# Fitting an antibody Fv to a Fusobacterium XRE family regulator

The surface covered by this antibody Fv consisted of the target's N-terminal loop, the helix that follows it, and a helical stretch near the C-terminus. The target, an XRE family transcriptional regulator from Fusobacterium, presented both hydrophobic and charged side chains there.

Target sequence, possibly one domain of the protein: MKIGIQEYLENLFSSVDEIVDKKGVPIESFAKVGGLNVGTLKNKRFLWKQGQLPRKSTLLKIERAINFFTQN

Starting Fv: VH: EVQLVESGGGLVQPGGSLRLSCAASGFVFKLYYMHWVRQAPGKGLEWVAGINVGKGTTYYADSVKGRFTISADTSKNTAYLQMNSLRAEDTAVYYCARGDPSDDERLDYWGQGTLVTVSS VL: DIQMTQSPSSLSASVGDRVTITCRASQFLKKDELAWYQQKPGKAPKLLIYGTSNLESGVPSRFSGSGSGTDFTLTISSLQPEDFATYYCQQTKSYPLTFGQGTKVEIK

Computed backbone of the complex, before any changes:
Amino acid sequence: MKIGIQEYLENLFSSVDEIVDKKGVPIESFAKVGGLNVGTLKNKRFLWKQGQLPRKSTLLKIERAINFFTQN
Amino acid sequence: EVQLVESGGGLVQPGGSLRLSCAASGFVFKLYYMHWVRQAPGKGLEWVAGINVGKGTTYYADSVKGRFTISADTSKNTAYLQMNSLRAEDTAVYYCARGDPSDDERLDYWGQGTLVTVSS
Amino acid sequence: DIQMTQSPSSLSASVGDRVTITCRASQFLKKDELAWYQQKPGKAPKLLIYGTSNLESGVPSRFSGSGSGTDFTLTISSLQPEDFATYYCQQTKSYPLTFGQGTKVEIK
Repeated sequence: MKIGIQEYLENLFSSVDEIVDKKGVPIESFAKVGGLNVGTLKNKRFLWKQGQLPRKSTLLKIERAINFFTQN
Repeated sequence: EVQLVESGGGLVQPGGSLRLSCAASGFVFKLYYMHWVRQAPGKGLEWVAGINVGKGTTYYADSVKGRFTISADTSKNTAYLQMNSLRAEDTAVYYCARGDPSDDERLDYWGQGTLVTVSS
Repeated sequence: DIQMTQSPSSLSASVGDRVTITCRASQFLKKDELAWYQQKPGKAPKLLIYGTSNLESGVPSRFSGSGSGTDFTLTISSLQPEDFATYYCQQTKSYPLTFGQGTKVEIK
């Protein structure tokens, strides 16, 4: 497995937490920008933060949303 | 669109110092590794240094340990290579490149390079 | 450290030829620990193949990679004029990351 995958997941979901929880971006808006299923994001976010590896396509969608909300 | 833009190259005397910058855009900077790879004129590629941007862990080739320092500033989306005690053999084009730790850490995007010439 | 050795160092071939470049690692590599890069004169390297055999987005299908363990190959099935370049293999198993010395492909 890749050396940095756990660190990647920690950094990814720290960024999600900052946008959704701290800045208050609605999770529905976050999902829409990334092209994510809202239900999947809501239901699996906790499991992913605990180390369940999302599919690569899901990781890219999450990153797309993070990038959108952090460019400003 | 992922972009990496190096700057800071130039002519420097042996024993001198220079700081290279790699401005990154189009991706979430702290999720990635950033690397410096150099190429002496007419020669092959040599990996120099890498950093896990989000964690701050750094790695160096033996040829530069103790002389070069890689760093990253997440507030500026910029990686740096501080080069001290420069020698003639450090003359090269310096590329920054992105490594994806969610995959096999291949270097999927590269900057255009910046030339460092170490000469009297 | 893992040494990467390419063969040949250079070659000349005609448009349409099949070209094969080999890369040997000094230690076993898993399939996801080997990549190939293309570099044209005056340009930065470009990722061509990752994980031994996966083509990067936008890379023509005439490029293919194979191999396992310590022996890997890059194949261009029908060489085109734009394939004039130097090719590098790279291991991503361990730091320091290391490249092969390069294989220069010239078009006759």

Residues are numbered sequentially along each chain, not by an antibody scheme. All structures and binding outcomes here were computed, and none was measured. Each variant was built on the working design, the best so far, and compared with it.

## CDR-H1 and the target helices

The first substitution was heavy-chain Y32L. The starting Fv could not be placed reliably on the target, so the tyrosine had no assignable contacts. The variant ranked lower and was dropped. Its placement was also uncertain, leaving no structural explanation.

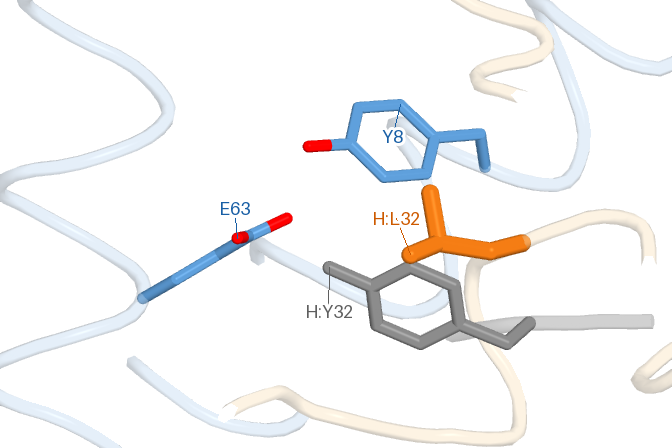
Heavy-chain Y32L near target Y8 and E63, with the old side chain gray, the new one orange and target residues blue. Here and below, any dashes link polar atoms that lie close in one sampled model; a bond that most other predictions lack is treated as absent in the text.

Heavy-chain L31F changed the neighboring leucine, whose contacts were likewise unknown. Predicted affinity was far higher, and this became the working design. The Fv now adopted a defined pose, with F31 against target Y8, N11, L12 and E63. The broad aromatic ring probably bridged the two helices better than leucine could.

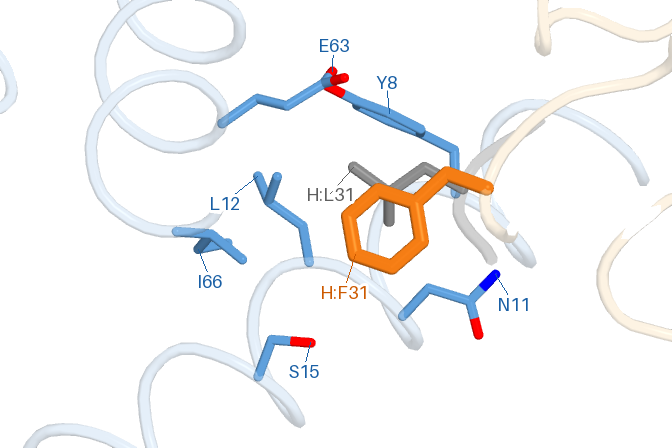
Heavy-chain L31F among target Y8, N11, L12, S15, E63 and I66.

Heavy-chain Y33T replaced a tyrosine that made no consistent contact with the target. The modelled interaction got stronger, and the substitution was kept. T33 rested against target I3, while heavy-chain D103 gained a hydrogen bond to the backbone of target I5. A compact side chain may have let the target's N-terminal segment settle closer.

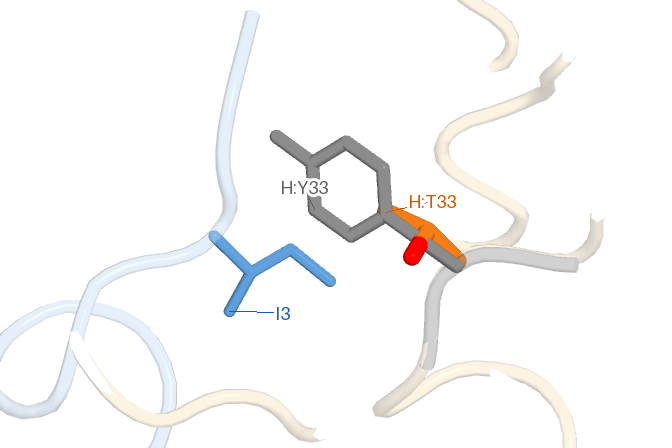
Heavy-chain Y33T beside target I3.

## Across CDR-H3 and CDR-H1

Heavy-chain D103N neutralized the aspartate that bonded to the target I5 backbone. This variant ranked lower and was set aside. N103 only grazed target K56, and the pose shifted. New contacts formed, including a salt bridge from heavy-chain K55 to target E10, but heavy-chain V28 lost interactions with target E63 and I66, and heavy-chain T33 left target I3. Asparagine, a poorer hydrogen-bond acceptor, may have failed to hold the earlier arrangement.

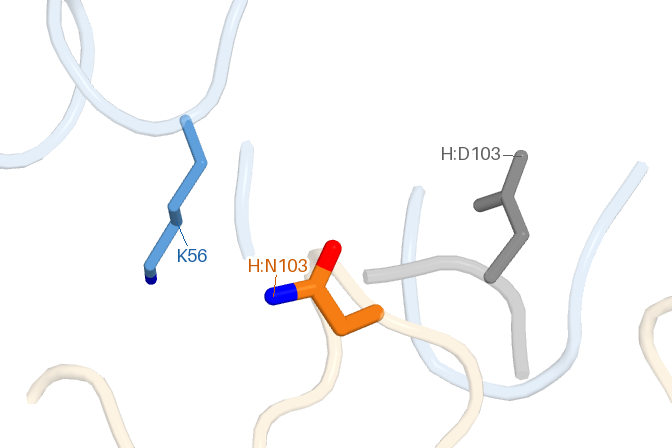
Heavy-chain D103N near target K56, with the old binder laid onto the new pose.

Heavy-chain F31V+Y32S shrank two aromatic residues. F31 had lain against target Y8, N11, L12, E63 and I66, and Y32 had both touched and hydrogen-bonded to target E63. Predicted affinity was far lower, so both rings stayed. No reliable pose remained, plausibly because the short replacements could not reach across the helices, though their separate effects were unknown.

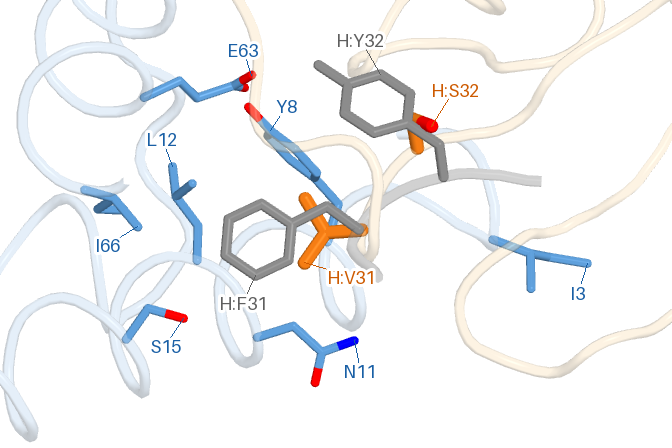
Heavy-chain F31V+Y32S with target residues including Y8, L12, E63 and I66.

In heavy-chain F27L, the original ring had only brushed target E63 and N67. The modelled interaction got much weaker, and F27 was retained. Leucine made no lasting target contact, and the Fv moved. Among other changes, heavy-chain K55 switched its salt bridge from target E7 to E10, and heavy-chain V28 left target I66. F27 may support the shape of CDR-H1, which would explain why a residue with so little direct contact mattered.

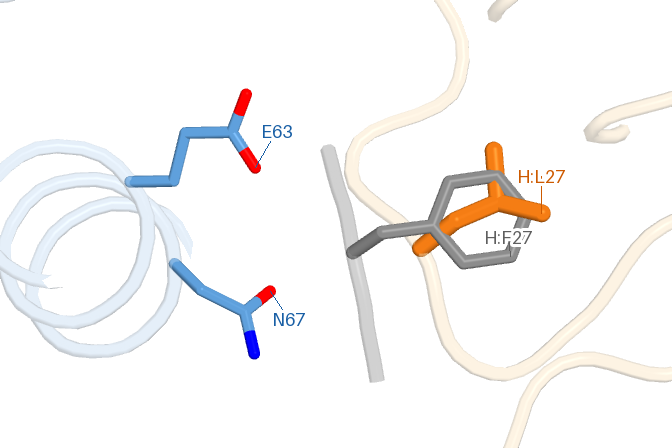
Heavy-chain F27L near target E63 and N67.

Heavy-chain D103R reversed the charge of the residue bonded to the target I5 backbone. It ranked far lower and was discarded. The arginine lay against target K56, bringing positive charges together, and heavy-chain P101 lost its backbone hydrogen bond to target I5. Repulsion probably added to the cost of removing aspartate, consistent with the milder loss from asparagine.

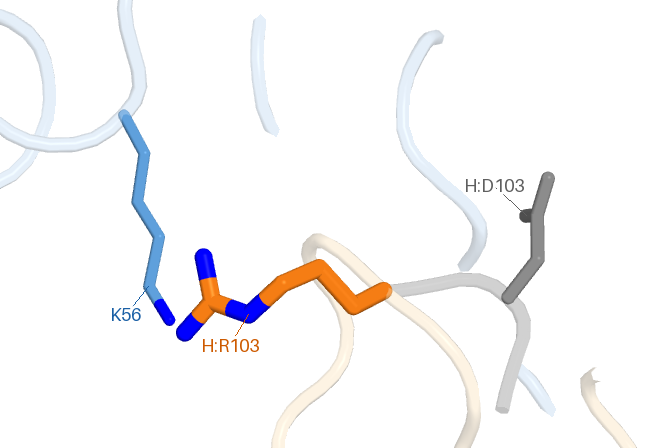
Heavy-chain D103R beside target K56, with the old binder superimposed on the new pose.

Heavy-chain Y32K+D100E altered the tyrosine bonded to target E63 and the aspartate that formed a salt bridge with target K56. Predicted affinity came out far lower, and neither substitution was kept. The Fv could no longer be placed with confidence. Both new charges complemented the old partners, so side-chain shape or length probably mattered at one or both sites.

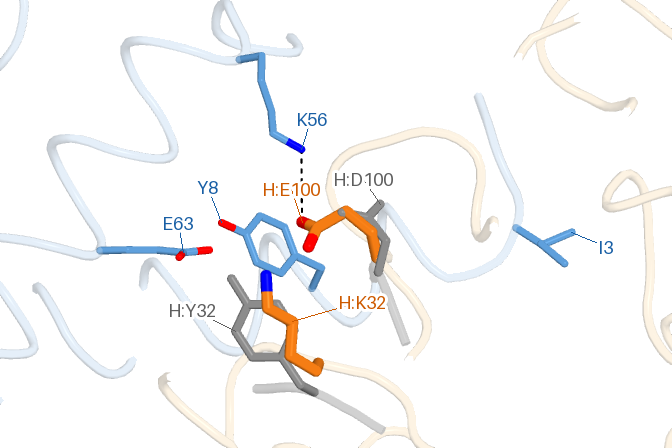
Heavy-chain Y32K+D100E with target I3, Y8, K56 and E63.

## The tip of CDR-H3

The next variant was heavy-chain P101F + light-chain E56Q. The proline had touched target I3 and Y8 and shared a backbone hydrogen bond with target I5, while the CDR-L2 glutamate had no regular target partner. The variant ranked higher, and both substitutions entered the working design. F101 kept the backbone bond and nestled among target I3, I5, Y8, K56, L59 and L60, whereas light-chain Q56 still lacked a partner. Covering this largely hydrophobic patch was a plausible benefit, but neither substitution was tested alone.

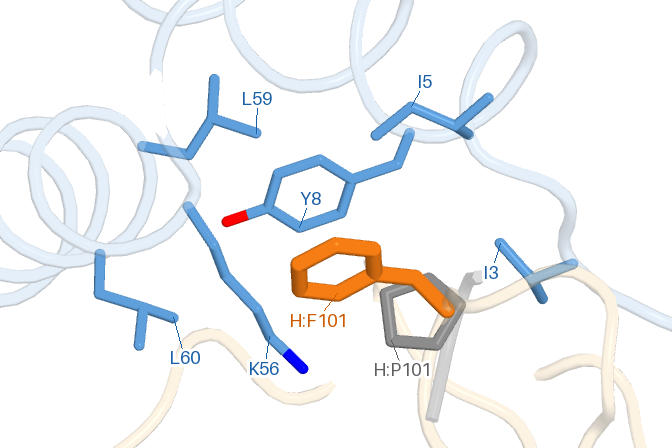
Heavy-chain P101F among target I3, I5, Y8, K56, L59 and L60.

Heavy-chain S102R enlarged a serine that lightly touched target I3. The modelled interaction got weaker, so serine stayed. R102 pressed against target K56, suggesting the same charge repulsion as at heavy-chain position 103.

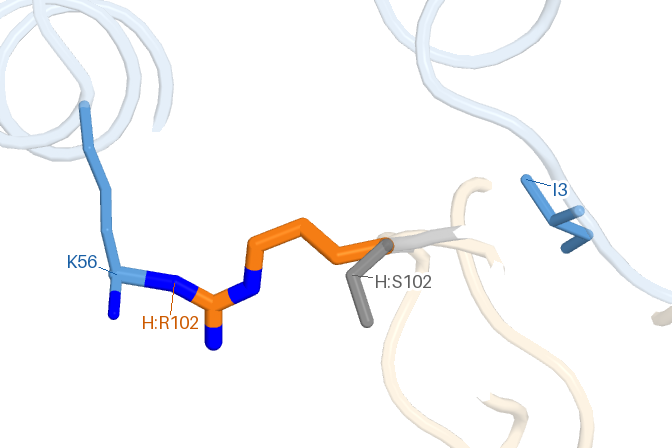
Heavy-chain S102R with target I3 and K56.

## CDR-H2 and the interface rim

Heavy-chain G26W+N52Q changed a glycine that skimmed target N67 and an asparagine hydrogen-bonded to target E7 and the target M1 backbone. Predicted affinity was lower, and the pair was dropped. W26 still only skimmed N67. Q52 kept the M1 bond and leaned on target M1 and I3, but lost the E7 bond. Heavy-chain F101 also lost contact with target I3 and L60, so the longer glutamine may have disturbed the surrounding fit.

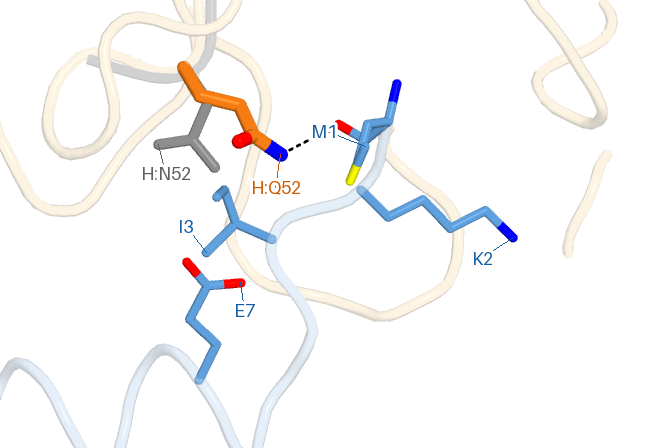
Heavy-chain N52Q with target M1, K2, I3 and E7.

Heavy-chain N52Q+D103S replaced the same asparagine, bonded to target M1 and E7, along with D103, whose backbone now bonded to target K2. This pair ranked far lower and was not carried forward. Both new residues merely grazed target K2, and heavy-chain F101 left target L60. Losing hydrogen bonds from both loops probably loosened the hold on the target's N-terminus.

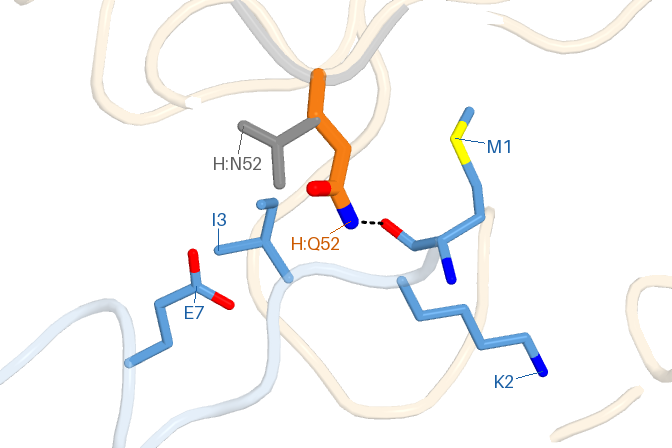
Heavy-chain N52Q, from N52Q+D103S, near target M1, K2, I3 and E7.

Heavy-chain N52Q+T57D changed that asparagine together with a threonine in faint contact with target M1. The modelled interaction became much weaker, and the working design stood. Here Q52 kept both hydrogen bonds and touched target I3, while D57 had no stable target contact. These contacts did not explain the loss, and broken bonds could not account for every N52Q result.

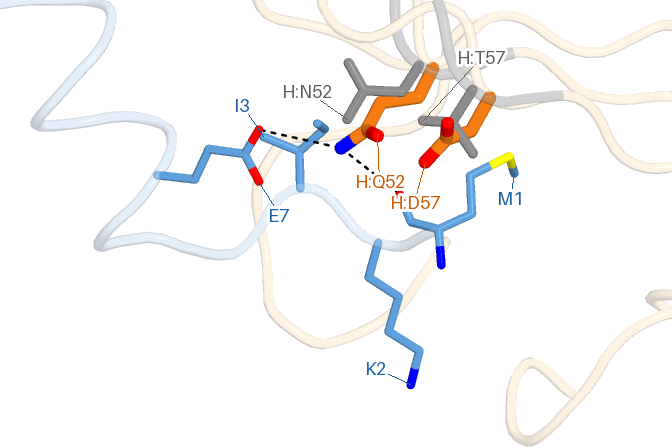
Heavy-chain N52Q+T57D with target M1, K2, I3 and E7.

In heavy-chain S102R+D108A, the serine had brushed target I3 and the aspartate had no persistent target contact. Predicted affinity was far lower, and the pair was rejected. No dependable pose emerged. Because S102R alone had cost less, D108 may have helped organize CDR-H3 from within the antibody.

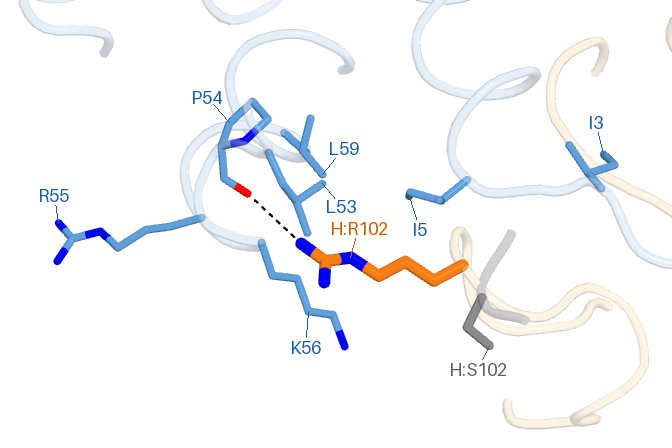
Heavy-chain S102R with target residues including I3, I5, R55, K56 and L59.

Heavy-chain G26W was then tried alone, replacing the glycine that skimmed target N67. It ranked about the same and was not adopted. Tryptophan made equally slight contact, although heavy-chain S102 gained a backbone hydrogen bond with target I3. This rim position seemed to tolerate bulk, pointing to glutamine as the likelier liability in G26W+N52Q.

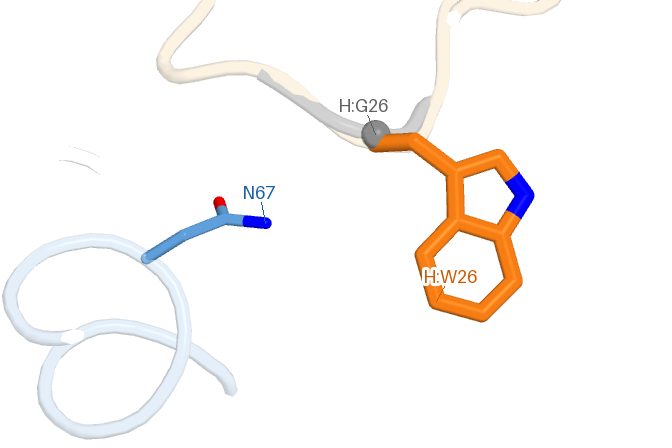
Heavy-chain G26W beside target N67.

## The whole interface

The best design carried heavy-chain L31F+Y33T+P101F and light-chain E56Q. It ranked far higher than the starting Fv, and its interface was predicted with moderate confidence.

Final Fv: VH: EVQLVESGGGLVQPGGSLRLSCAASGFVFKFYTMHWVRQAPGKGLEWVAGINVGKGTTYYADSVKGRFTISADTSKNTAYLQMNSLRAEDTAVYYCARGDFSDDERLDYWGQGTLVTVSS VL: DIQMTQSPSSLSASVGDRVTITCRASQFLKKDELAWYQQKPGKAPKLLIYGTSNLQSGVPSRFSGSGSGTDFTLTISSLQPEDFATYYCQQTKSYPLTFGQGTKVEIK

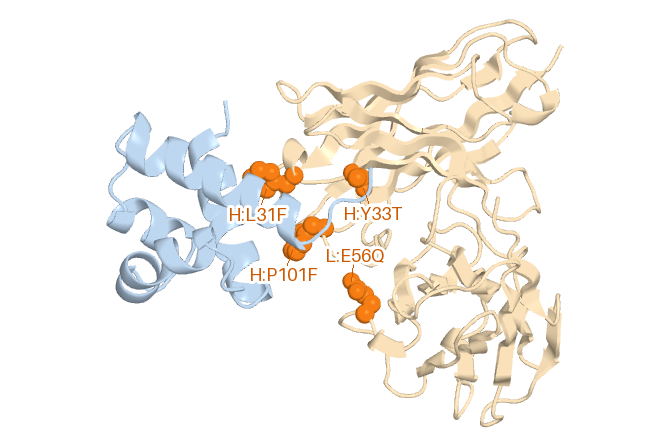
The final complex, with the target pale blue, the binder pale orange and side chains that differ from the start as orange spheres.

The predictions favored an interface carried mainly by the heavy chain, with aromatic rings on either side of target Y8: heavy-chain F31 toward target L12 and I66, and heavy-chain F101 toward target I5, L59 and L60. A compact threonine at heavy-chain position 33 suited target I3. Polar contacts surrounded this core, pairing heavy-chain Y32 and the V28 backbone with target E63, heavy-chain N52 with target M1 and E7, heavy-chain K55 with target E7, and heavy-chain D100 with target K56.

They also favored keeping aspartate at heavy-chain position 103 and the short asparagine at 52. The changes to avoid were arginine at heavy-chain 102 or 103 beside target K56, loss of the rings at heavy-chain 31 and 32, and replacement of likely loop supports such as heavy-chain F27 and possibly D108, however little they touched the target.